Q: The target is an integrase from an unclassified Mesorhizobium.

Target sequence: MPDISPEDSRDFLRGIITRNKEREDGRSFKVIVHMTREEATKIWAAKRWLDVYREWGVGIEETDFTIDYVRKFLGELIEGLKVQKGAEEMTIMFKRRGLNILTAAELHLDRYVIMRSAPDRSKSWKGKK

Starting minibinder: NLFKESKELYEKLKEKVPGVKAVIFELPGGPVPKPEFDSDSKDVKELAKKLDKLFEKLVDSDDDEEDLKIVKDINDLQADFLKKN

A: All structures and binding outcomes here are predictions from a modelled interface, not measurements.

Q: What does D67Y do in the first trial?

A: Predicted binding is reduced. The binder's Asp67, in helix 3, forms a salt bridge with target Lys95, which neutral tyrosine cannot do. The variant has no reliable placement on the target, so blaming the missing charge is an inference.

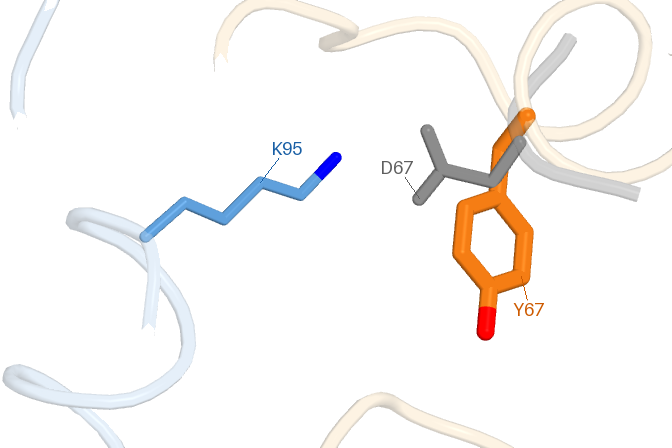
D67Y near target Lys95, with the variant laid onto the earlier pose, the old side chain gray, the new one orange and the target blue. Dashes in these pictures mark polar contacts in a single prediction; the text goes by what most predictions agree on, which may be fewer bonds.

Q: And E56R with D67G?

A: The modelled interface deteriorates, and the pose is again uncertain. Binder Glu56, in helix 2, has no stable target contact, while glycine at 67 cannot pair with target Lys95. Both trials point toward keeping the aspartate, though Arg56 may contribute here.

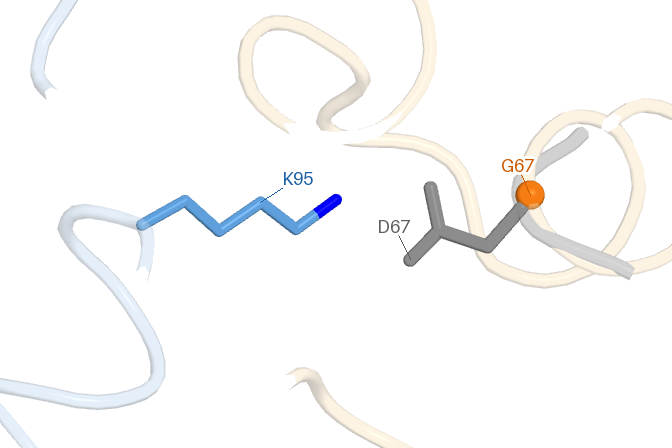
D67G near target Lys95, with the variant laid onto the earlier pose.

Q: What about F25Y in strand 1?

A: It is predicted to be neutral, so the starting design stays. Either ring rests against target Met93. Binder Pro28 gains contact with target Arg97, while binder Val23 loses Met93.

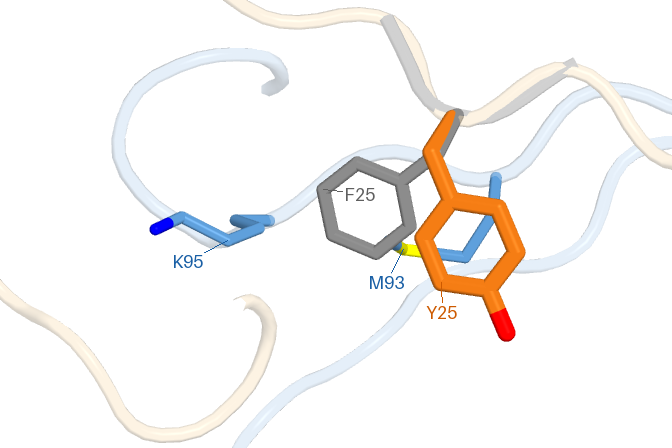
F25Y with target Met93 and Lys95.

Q: How do I24V, F25A and D60E fare together?

A: Predicted binding is essentially unchanged, and none is kept. In strand 1, Val24 retains the backbone hydrogen bonds to target Thr91 and Met93 but loses packing against Val83 and Ile92. Binder Ala25 only grazes target Met93, as Glu60 in helix 2 does target Ser28. The preserved backbone pairing may help the strand tolerate smaller side chains.

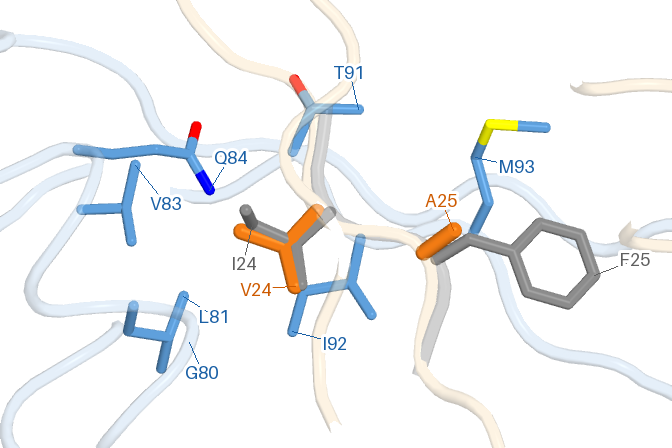
I24V and F25A with target Val83, Thr91, Ile92 and Met93.

Q: What comes of I24L, P31M and D76K?

A: The modelled interface improves, making this the best design so far. Binder Leu24 keeps the isoleucine's contacts and adds target Leu81. In strand 2, Met31 reaches target Leu77 as well as Gly80, which the proline already touches. Binder position 76, in helix 3, has no lasting contact either way. Fuller hydrophobic packing against the target helix is a plausible cause, but no substitution is isolated.

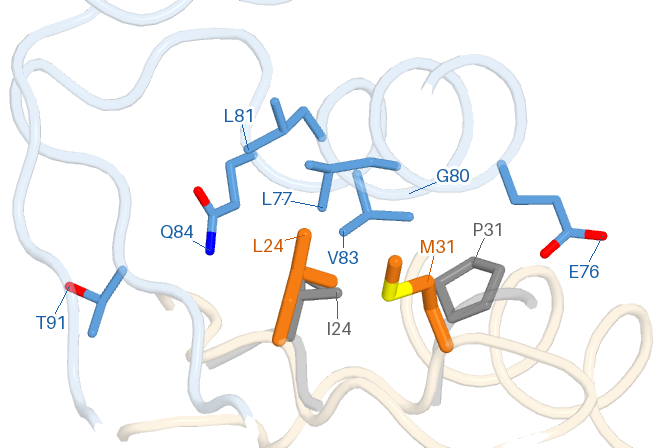
I24L and P31M with target Leu77, Gly80 and Leu81.

Q: And K7A with V59M?

A: This is a predicted gain, and both carry forward. In helix 2, Met59 keeps the valine's contact with target Lys30 and extends to Met93 and Lys95. In helix 1, Ala7 gives up the lysine's salt bridge to target Glu79 and most of its contact with Val83. Either the longer reach at 59 or the smaller side chain at 7 could help.

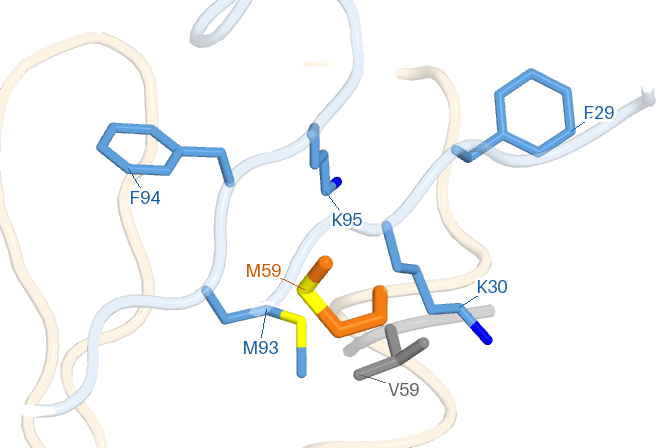
V59M with target Lys30, Met93 and Lys95.

Q: What happens with E11Q and S61K?

A: The modelled interaction stays about the same, and neither is retained. Binder Gln11, in helix 1, hydrogen-bonds to the backbone of target Val83, a residue the glutamate only brushes. Binder loop position 61 bonds to target Lys95 through its backbone, which serine and lysine supply equally.

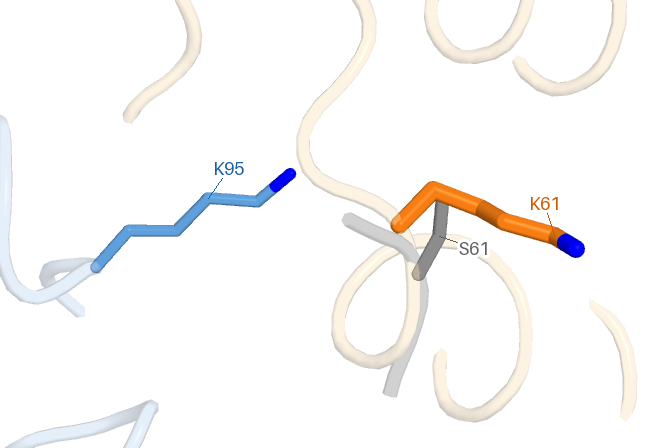
S61K with target Lys95.

Q: How about L24A with E26Y?

A: The pair is predicted to be deleterious. Binder Ala24 touches target Gly80 but loses the leucine's packing against Leu81, Val83, Gln84 and Ile92. Further along strand 1, Tyr26 exchanges target Phe73 for Glu76 and Leu77. The strand's pairing with target Thr91 and Met93 survives, so lost side-chain packing is a likely cost, though the substitutions cannot be separated.

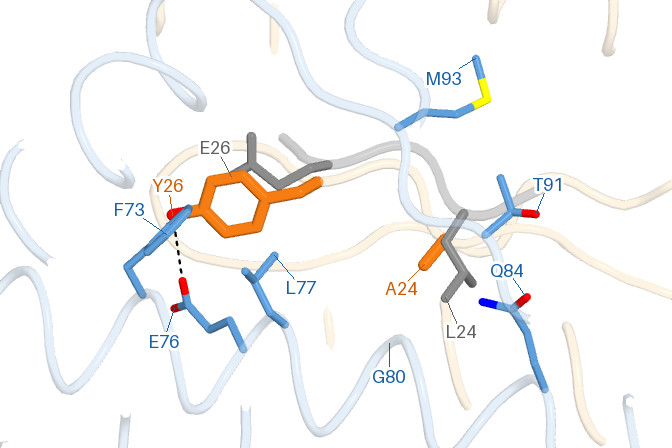
L24A and E26Y with target Phe73, Glu76, Leu77, Gly80 and Gln84.

Q: What does F25Y do on the best design so far?

A: This time predicted binding is improved, and Tyr25 is kept. The ring still lies against target Met93, and the backbone of binder Gly29 gains a hydrogen bond to target Glu76. The ring's own contacts do not explain the gain. Since the same substitution is neutral in the starting design, its effect seems to depend on the surrounding sequence.

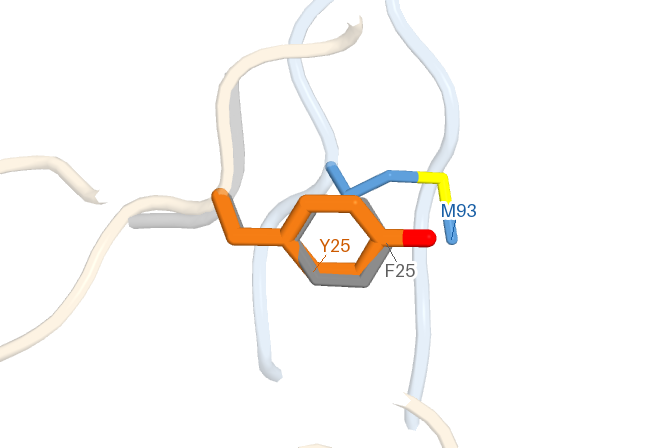
F25Y with target Met93.

Q: And L24Q?

A: The modelled interaction gets weaker. Binder Gln24 keeps the backbone pairing and adds a hydrogen bond to target Gln84, but loses Leu81 and Val83. A polar amide is costly to remove from water, and the new bond apparently does not repay the lost hydrophobic contact.

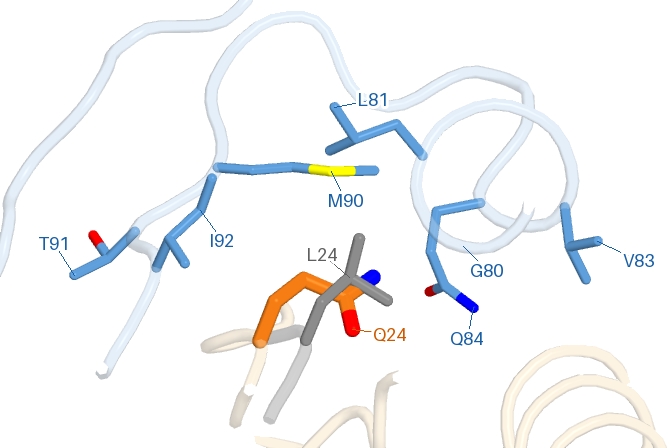
L24Q with target Leu81, Val83, Gln84 and Ile92.

Q: What follows from A7L with Y25T?

A: A large predicted loss. Binder Leu7 packs against target Gly80 and Val83, where alanine makes little contact, while Thr25 nearly loses the ring's contact with target Met93. Alanine at 25 is tolerated in an earlier combination, so ring loss alone is an uncertain explanation. Bulk at 7 may matter too.

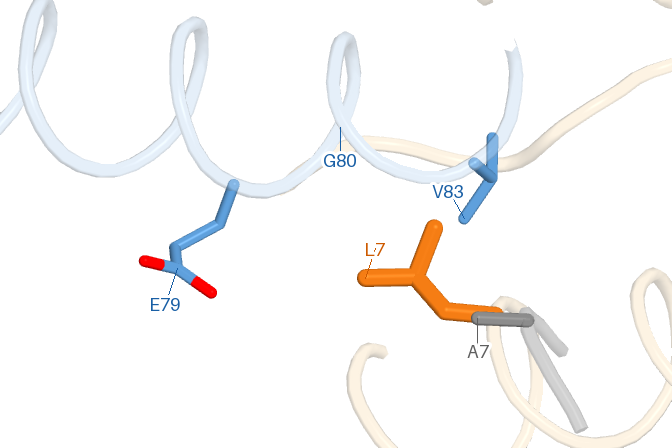
A7L with target Glu79, Gly80 and Val83.

Q: What about A7K alone?

A: Predicted binding is reduced. The restored lysine lies against target Val83 without recovering its salt bridge to Glu79, and binder Gly29 loses its bond to target Glu76. Alanine thus fares better despite touching less, perhaps because a small residue lets neighbouring parts of the binder settle.

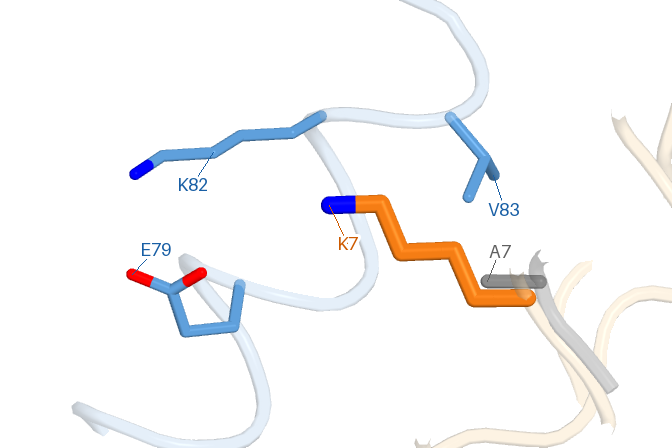
A7K with target Glu79, Lys82 and Val83.

Q: How do Y10V and M31Y fare?

A: The modelled interface deteriorates sharply. Binder Val10, in helix 1, contacts target Val83 more fully than the tyrosine does. Binder Tyr31 keeps target Leu77 and Ile92, adds Glu76 and Phe94, and loses Gly80, while binder Leu24 loses target Gln84. A rigid ring may fit here less well than flexible methionine, but the contacts do not clearly account for so large a loss.

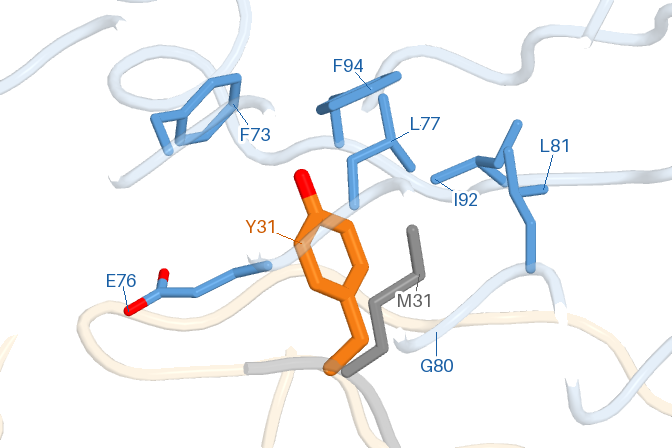
M31Y with target Glu76, Leu77, Gly80, Ile92 and Phe94.

Q: And E26K with P33T?

A: The modelled interaction gets stronger, and both join the best design so far. Binder Lys26 keeps the glutamate's contacts with target Phe73, Met93 and Phe94, adds Leu77, and forms a salt bridge with Glu76. Lysine seems suited to this spot, with a hydrocarbon stem for the nonpolar residues and a positive tip for the acid. In strand 2, Thr33 retains little of the proline's contact with target Val83.

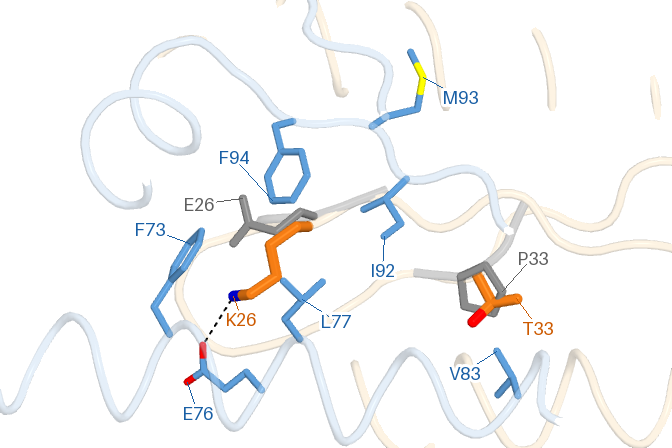
E26K and P33T with target Phe73, Glu76, Leu77, Val83 and Phe94.

Q: What do Y25W and K26L do?

A: Predicted binding is greatly reduced. Binder Leu26 has no persistent target contact, so the salt bridge, packing and backbone bond at that position all disappear. Binder Trp25 sits against target Glu79 and Gly80 instead of Met93. This suggests a shifted binding pose, which either substitution could cause.

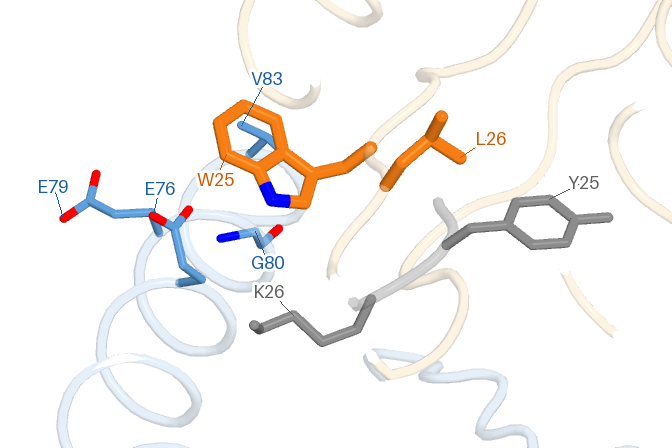
Y25W and K26L with target Glu76, Glu79, Gly80 and Val83, the old binder laid onto the new pose.

Q: And K26E by itself?

A: The reversal is predicted to be deleterious. Binder Glu26 holds on to target Phe73, Met93 and Phe94 but loses Leu77 and Glu76, whose negative charge may repel it. Binder Gly29 also loses its bond to that glutamate. With Thr33 unchanged in the binder, this trial isolates the advantage of lysine at 26.

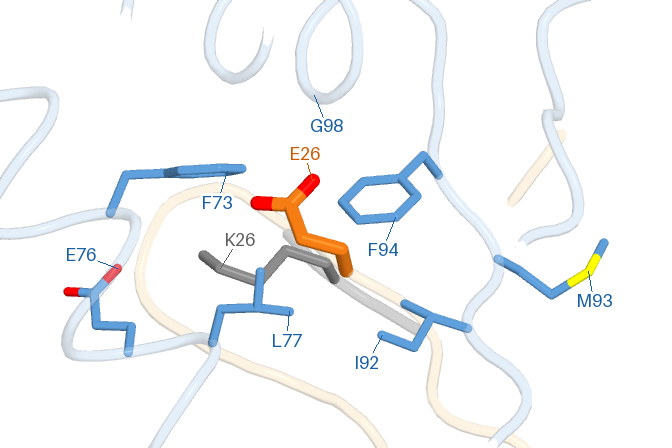
K26E with target Phe73, Glu76, Leu77 and Phe94.

Q: What is the effect of S61Q?

A: It is predicted to be neutral, so serine stays. The backbone bond to target Lys95 persists, as it does with lysine here. Elsewhere the binder gains contacts with target Phe29, Lys95 and Arg97 but loses the bond from its own Gly29, suggesting that this bond alone does not decide outcomes.

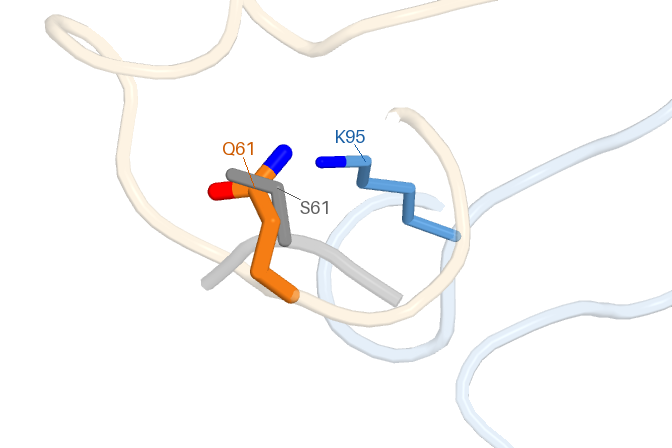
S61Q with target Lys95.

Q: How about P28M?

A: The modelled interface improves, and the substitution is kept. In the binder loop after strand 1, Pro28 only skims target Tyr69, Glu76 and Arg97. Methionine settles against target Tyr69, Phe73 and Ile101, probably because its long, flexible side chain can cover a hydrophobic patch that proline hardly reaches.

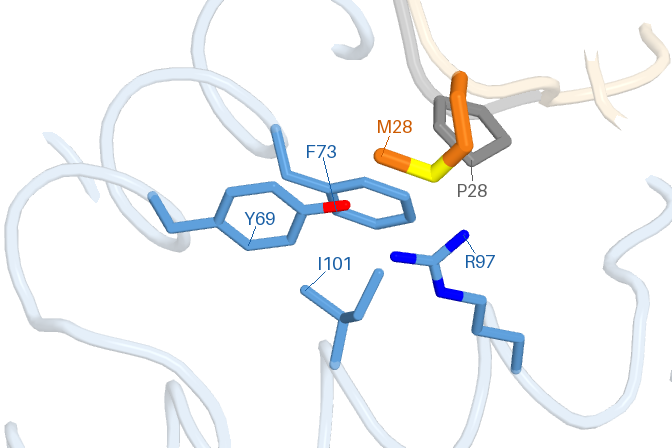
P28M with target Tyr69, Phe73, Arg97 and Ile101.

Q: Which design is best overall?

A: The one carrying K7A, I24L, F25Y, E26K, P28M, P31M, P33T, V59M and D76K. Its predicted binding is far better than the starting design's, and its interface is modelled with confidence.

Final sequence: NLFKESAELYEKLKEKVPGVKAVLYKLMGGMVTKPEFDSDSKDVKELAKKLDKLFEKLMDSDDDEEDLKIVKDINKLQADFLKKN

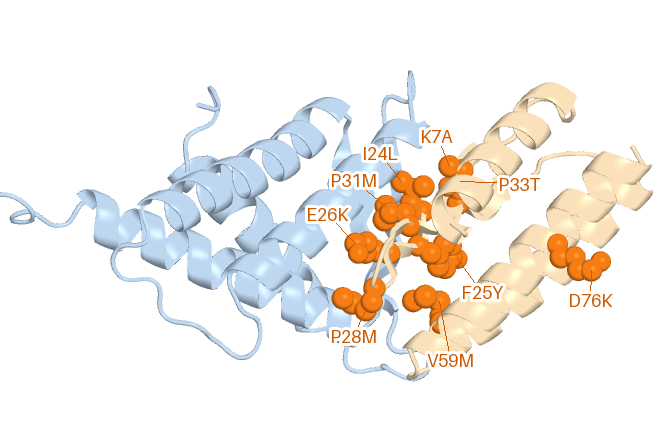
The final complex, with the target pale blue, the binder pale orange and side chains that differ from the start as orange spheres.

Q: What does this target want from a binder?

A: The predictions favor a binder strand whose backbone, at 24 and 26, pairs with target Thr91 and Met93. Along it they favor leucine at 24 for target Leu81 and Ile92, tyrosine at 25 over target Met93, and lysine at 26 beside target Glu76. Flexible hydrophobic side chains extend the interface: methionine at 28 has direct support, while those at 31 and 59 arrive with other substitutions. Alanine suits binder position 7, and aspartates at 64 and 67 pair with target Arg97 and Lys95. Binder position 61 acts through its backbone and tolerates different polar residues.

The predictions disfavor replacing binder Asp67, or placing glutamine at 24, an acid at 26 or lysine at 7. The largest predicted losses come from pairs: A7L with Y25T, Y10V with M31Y, and Y25W with K26L. Each creates new contacts, so added contact alone is a poor guide to predicted binding.